Researcher: The target is an SRPBCC domain-containing protein from Streptomyces, possibly just one domain of it, and the binder is a 73-residue minibinder.

Target sequence: MAVLQLLIRLPRPMGQVWPSLSTAEGLAAWLTPVDVLQPRLDGMVTLGELGTGRVTAWDVDRIAEYTVAGGGRLRFHLEPDGESGTLLRFTLDTDDSDDSDDESATEQRWSSRFDRLTELLAE

Starting design: GYYDSYQPGNLFYLYYYADDLEEAREGEAEALRIFLEAAKQAEPGSIAYLIILVYDEDNDSYYQVNRYRYKAQ

Folding the sequences together gives this model.
Amino acid sequence: MAVLQLLIRLPRPMGQVWPSLSTAEGLAAWLTPVDVLQPRLDGMVTLGELGTGRVTAWDVDRIAEYTVAGGGRLRFHLEPDGESGTLLRFTLDTDDSDDSDDESATEQRWSSRFDRLTELLAE
Amino acid sequence: GYYDSYQPGNLFYLYYYADDLEEAREGEAEALRIFLEAAKQAEPGSIAYLIILVYDEDNDSYYQVNRYRYKAQ
């Protein structure tokens, strides 16, 4: 089981970041098209090519977690970063093999996705 | 626990060495705070890692229990 953890500073308070992680439109702007998102614990979610599954944690403005087939468990945890910013702690937990080359490619892919989110929120 | 740092090229590593899993979990928030304060001083685009390790008495060595990656802005 592979675990990736990324720390991203975002230039908006948690309440302004939350919609980008918790709505179909918000996620589609930086991550992947979203066909279904029922925004509650045990709601259904379809995250495009990452797969279909369930909301496995939901704490408004703080934690969104999606567990999807193929994509694994994706956890977004928000904390304050000063008075006007947010620290995002992202955890990816997958059943992929433990090949270290795969881990580097996965880190690069998610880093690029979070660069898009950061640019979007800086506008 | 205790800290050590290492800066090969354009990378920055901060290591947090804990005596056991309980100390690692209890100390994680402070380790993150120390790490982010140090990493924020790096040149934009630089990559930093926080590595959390726990002592393994059986092997008299440390093993990684957590790893965070941060890109300086």

What is the site like?

Modeller: The structures and binding effects here are all computed, and none is measured. The target offers Q5, L6, L7, R9, L87 and R89 on strands, and E107, Q108, S111 and D115 on helices.

The binder's fourth strand pairs with the target through backbone hydrogen bonds from R69 to target Q5 and L7. Beside it, binder Y68 and Y70 cover target L7, while R67 and K71 form salt bridges with target E107 and D115. The binder's first helix adds L32, F35, L36 and K40.

Researcher: The starting design is our running best. If it acquires K71R+Q73M, which direction does binding move?

Modeller: Sharply downward, most likely. Binder K71 pairs with target D115, and Q73, in the terminal loop, rests against target R9 and hydrogen-bonds to its backbone. The edited design has no reliable placement on the target. Arginine keeps the charge, so losing glutamine's hydrogen bond may matter, but the two effects cannot be separated.

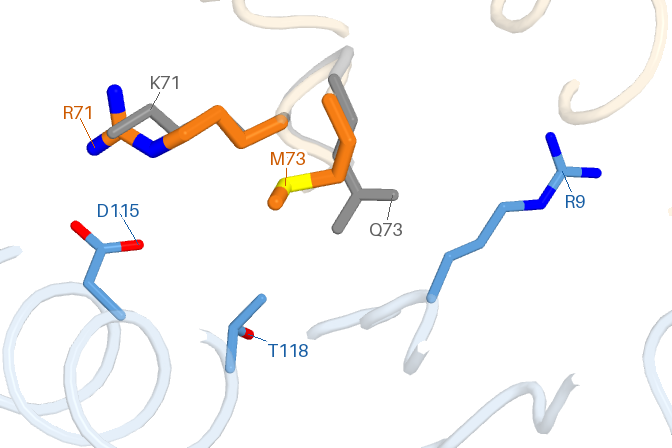
K71R+Q73M near target R9, D115 and T118, with old side chains gray, new ones orange and target residues blue. Each close-up shows one of several predicted models, with close polar atoms joined by dashes; only those that persist from model to model count as bonds in the text.

Researcher: I'm curious whether R33E+K40R+L53Y leaves the target bound more firmly than the running best does.

Modeller: No, less firmly, by prediction. Of these binder residues, only K40 steadily touches the target, bridging to D81 while lying against the like-charged R9. The new arrangement is uncertain. R33 in the first helix and L53 in the third strand could act through the binder's fold, but the contacts don't settle the cause.

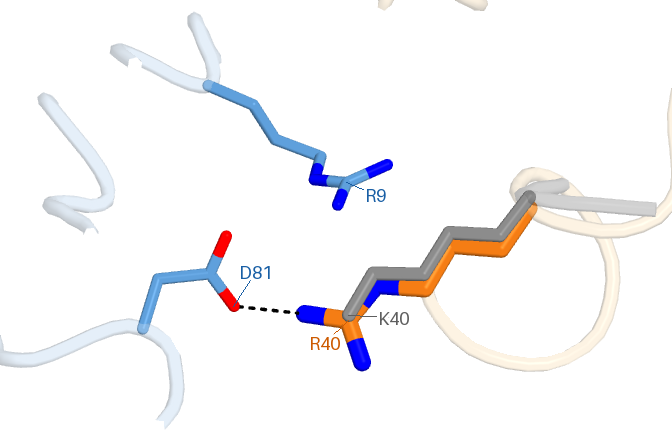
K40R beside target R9 and D81.

Researcher: If L32R+Y68H were made, would you call the result a stronger or weaker binder?

Modeller: Much weaker, as modelled. Binder L32 and Y68 both lie against target L7, and Y68 also meets Q5. No convincing complex emerges with the replacements. A charged arginine and a smaller, polar histidine plausibly make a poor cover for a leucine.

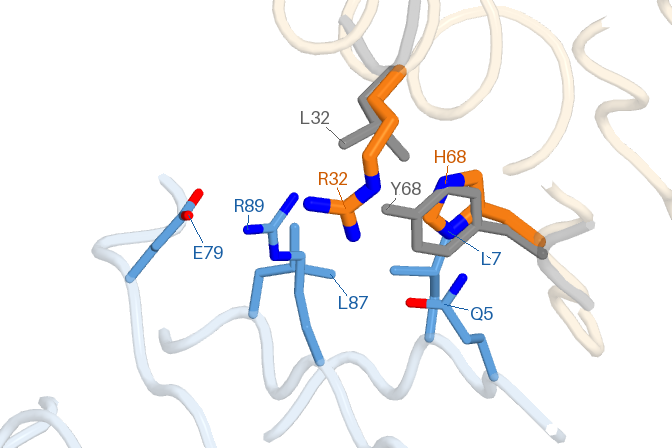
L32R+Y68H with target Q5, L7, L87 and R89.

Researcher: Say whether L36Q+Y68R raises binding.

Modeller: It doesn't; predicted binding falls steeply. Binder L36 sits against target L87, and Y68 against Q5 and L7. Both edits bring polar groups to this leucine patch, which may be why the design finds no definite position.

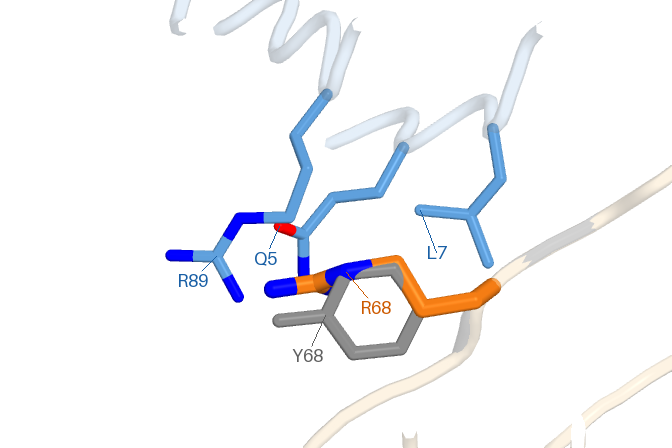
Y68R beside target Q5, L7 and R89.

Researcher: Suppose the running best acquires L32F+K40Y. Which way does binding move?

Modeller: Probably nowhere; it stays about flat, so the edits are not kept. Binder F32 retains leucine's contact with target L7 and also reaches R89. Y40 lies against target R9 and D81, replacing the salt bridge to D81 with a hydrogen bond. This face of the helix seems to have room for rings, with no net benefit from the pair.

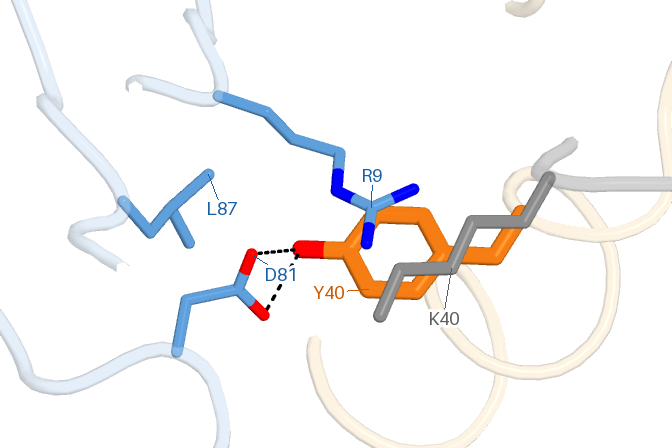
K40Y among target R9, D81 and L87.

Researcher: Does R67H+Y70Q hold the target more firmly than the running best does?

Modeller: No, far less firmly in the prediction. Binder R67 pairs with target E107, while Y70 covers L7 and R9 and hydrogen-bonds to the latter. The new contacts are unresolved, but mostly neutral histidine would likely give up the salt bridge, and glutamine offers less nonpolar surface.

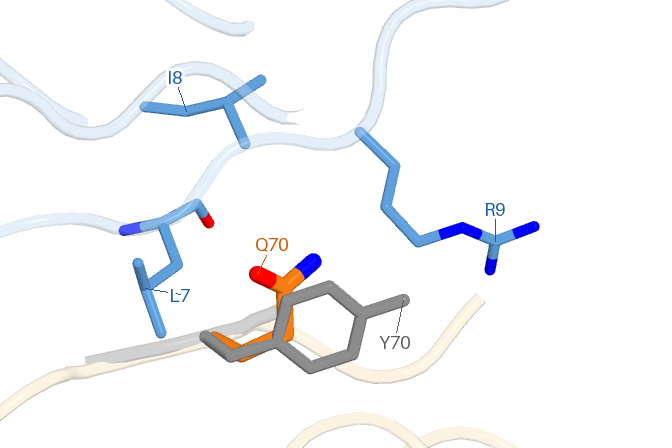
Y70Q beside target L7, I8 and R9.

Researcher: Would R69D+Y70S make a stronger or weaker binder?

Modeller: A far weaker one is expected. Besides pairing its backbone, binder R69 touches target L6 and hydrogen-bonds to S111. Aspartate would bring negative charge near target E107, and serine is probably too small to cover L7 as Y70 does. Both are inferences, since this design has no dependable bound structure.

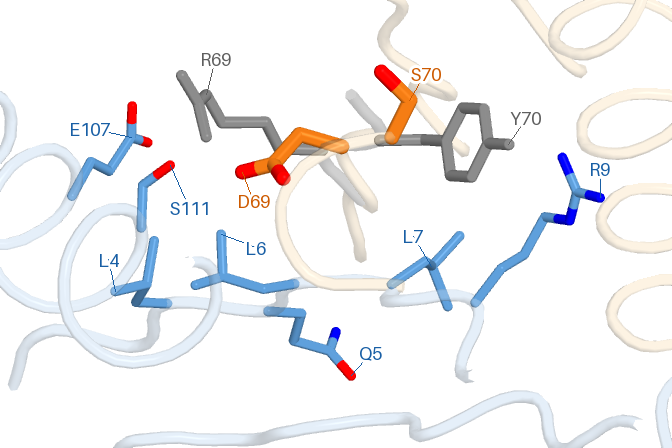
R69D+Y70S with target Q5, L6, L7, R9, E107 and S111.

Researcher: Say whether S46T+Y68F+K71D raises binding.

Modeller: It does, by prediction, and this becomes the running best. Binder F68 keeps the ring against target Q5 and L7 and adds R89. D71 trades the salt bridge with target D115 for a hydrogen bond to S111. Position 46, in the binder's third strand, makes no steady contact either way.

Elsewhere, binder E28 gains a salt bridge to target R89, while R69 lets go of target S111 and Q73 of target R9. Dropping the tyrosine hydroxyl may suit the nonpolar patch, though no single edit can take the credit.

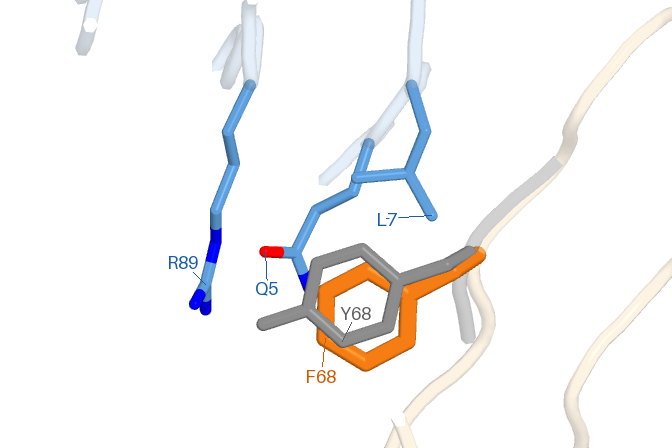
Y68F beside target Q5, L7 and R89.

Researcher: If this running best acquires L36G+R67W+F68T, where does binding go?

Modeller: Far downward, most likely. Binder L36 now touches target L7 and L87, F68 spans Q5, L7 and R89, and R67 only grazes Q5 and E107. How the edited design would sit is unclear. Glycine and threonine remove much of the packing surface, and glycine may also loosen the helix.

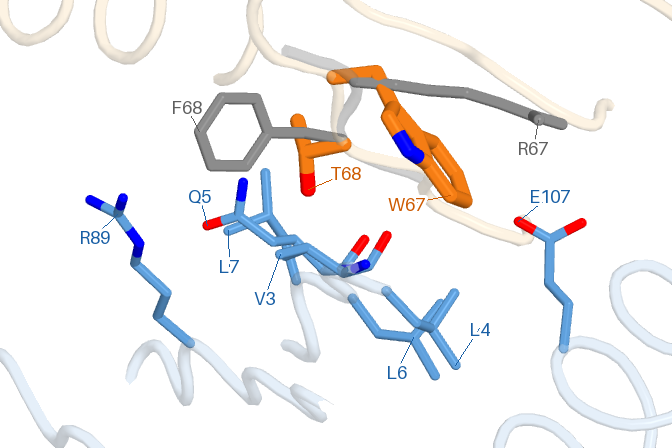
R67W+F68T with target Q5, L7, R89 and E107.

Researcher: I wonder whether Y49R+F68D leaves the target more firmly bound.

Modeller: No, much less firmly, as computed. Binder Y49, on the third strand, hydrogen-bonds to target E107, and F68 shields L7. No trustworthy placement remains. Burying aspartate against a leucine should be costly, although the edit at 49 may contribute.

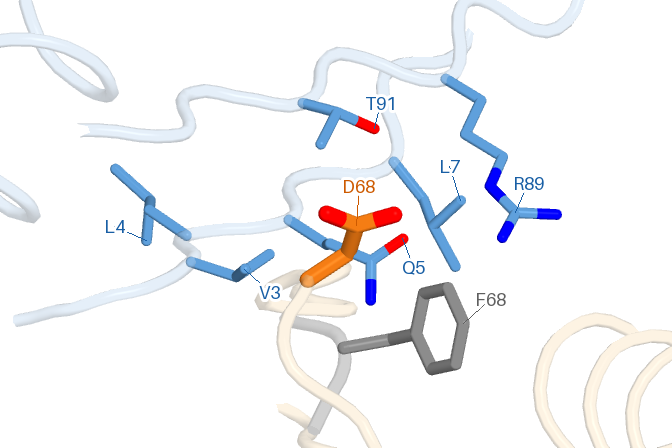
F68D near target Q5, L7, R89 and T91.

Researcher: With E28L+K40M+Y49L, would you call the binder stronger or weaker?

Modeller: Weaker, by a large predicted margin. The binder gives up the groups behind three polar links: E28 to target R89, K40 to D81, and Y49 to E107. The resulting complex is poorly defined, perhaps because nonpolar side chains cannot satisfy those charged partners.

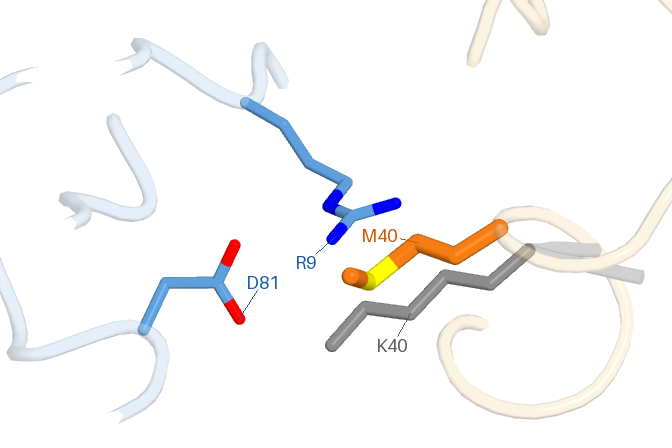
K40M beside target R9 and D81.

Researcher: Say whether L36Q+Y70K raises binding.

Modeller: It doesn't; it greatly lowers modelled binding. Binder L36 rests on target L7 and L87, and Y70 on L7 and R9. The replacements cannot be placed with confidence, but glutamine would add polarity at the leucines, and lysine could repel target R9.

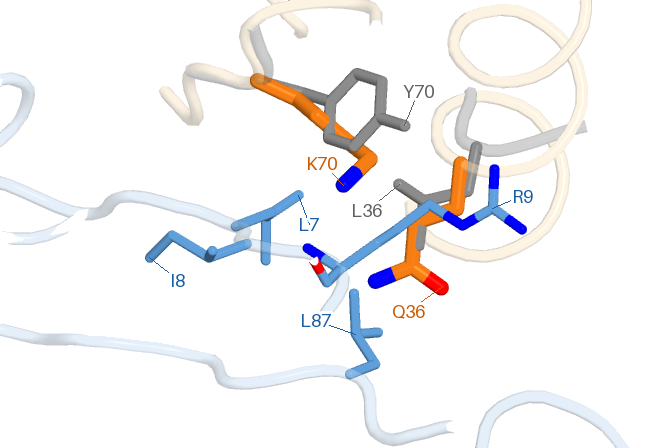
L36Q+Y70K with target L7, R9 and L87.

Researcher: Imagine the running best acquires K40S+Q73K. Which direction does binding take?

Modeller: Upward, most likely, and both edits carry forward. Binder S40 hydrogen-bonds to target R9, giving up the bridge to D81 but removing a positive charge beside that arginine. K73 brushes target D115 and T118, where Q73 has no steady contact. Binder R69 also gains hydrogen bonds to target Q108 and S111. Relief of repulsion may help, but cannot be the whole story, since the designs with uncharged Y40 or M40 do not improve.

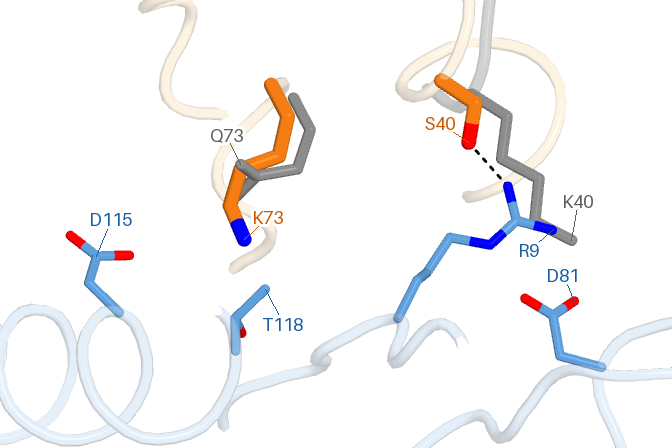
K40S+Q73K with target R9, D81, D115 and T118.

Researcher: Is the target bound more firmly with L32E+R67Y than with that running best?

Modeller: No, the prediction is far less firmly. Binder L32 contacts target L7, and R67 forms a salt bridge with E107. With no clear bound arrangement to inspect, I can only infer that glutamate suits the leucine poorly, that tyrosine cannot replace the charge, or both.

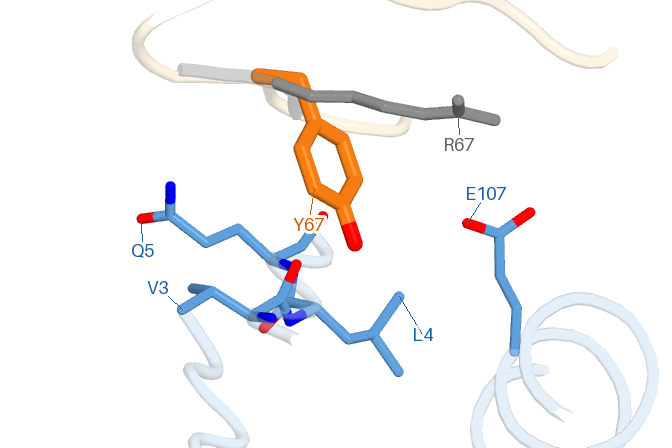
R67Y near target V3, L4, Q5 and E107.

Researcher: If P8D+Y70L were made, would the binder be stronger or weaker?

Modeller: Stronger, as modelled, making this the running best. Binder L70 lies against target L7 and R9, as the tyrosine does, so a ring appears unnecessary there. Position 8, in the binder's first strand, has no steady target contact before or after. Binder L36 gains a backbone hydrogen bond to target R9, while S40 loses its bond to R9, and L32 and L36 ease away from target L7. These mixed changes don't clearly explain the gain.

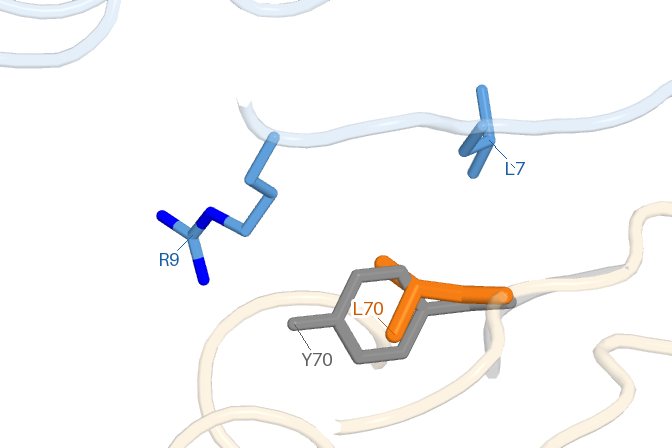
Y70L beside target L7 and R9.

Researcher: Say whether L32Q+F35M+R69V raises binding.

Modeller: It doesn't; expected binding drops a long way. Binder L32 now only skims target L7 and R89, but F35 presses on L7. R69 touches target L6, bridges to E107 and hydrogen-bonds to S111. The edited design has no settled position. Valine could keep the backbone pairing but not those polar side-chain links, and losing the ring at 35 may add to the cost.

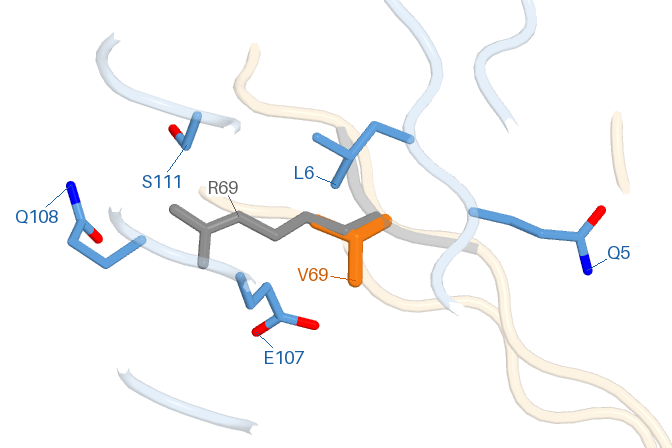
R69V with target Q5, L6, E107, Q108 and S111.

Researcher: Which design is best overall?

Modeller: The one carrying P8D+K40S+S46T+Y68F+Y70L+K71D+Q73K. It is predicted to bind far better than the start, with a confidently modelled interface.

Its sequence: GYYDSYQDGNLFYLYYYADDLEEAREGEAEALRIFLEAASQAEPGTIAYLIILVYDEDNDSYYQVNRFRLDAK

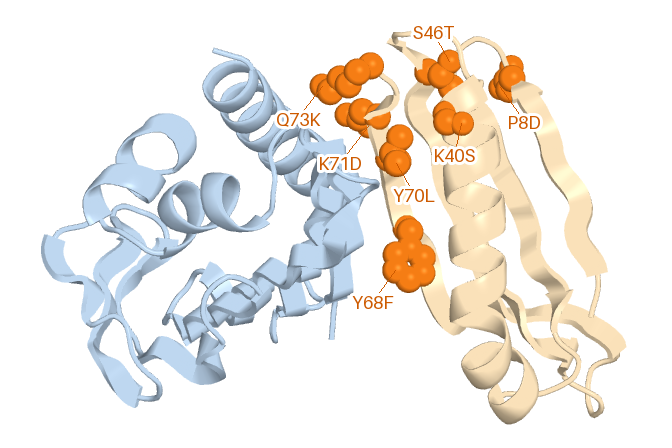
The whole final complex, with the target pale blue, the binder pale orange and side chains that differ from the start as orange spheres.

Researcher: What does this target want from a binder?

Modeller: The predictions favor a strand paired with the backbone of target Q5 and L7, with nonpolar side chains over the target's leucines: binder F35, F68 and L70 on L7, and L36 on L87.

Around that core, they favor matched polar partners. Binder R67, R69 and Y49 engage target E107, E28 pairs with target R89, and K73 with target D115. Binder N66 hydrogen-bonds to target Q5, and R69 and D71 to target S111, although D71 sits near the like-charged D115. Binder position 40 need not be positive.

They disfavor charged or polar replacements at binder 32, 36, 68 and 70, glycine at 36, losing either arginine at 67 or 69, and making the polar rim greasy. Since every design changes several residues together, these patterns are firmer than the verdict on any one edit.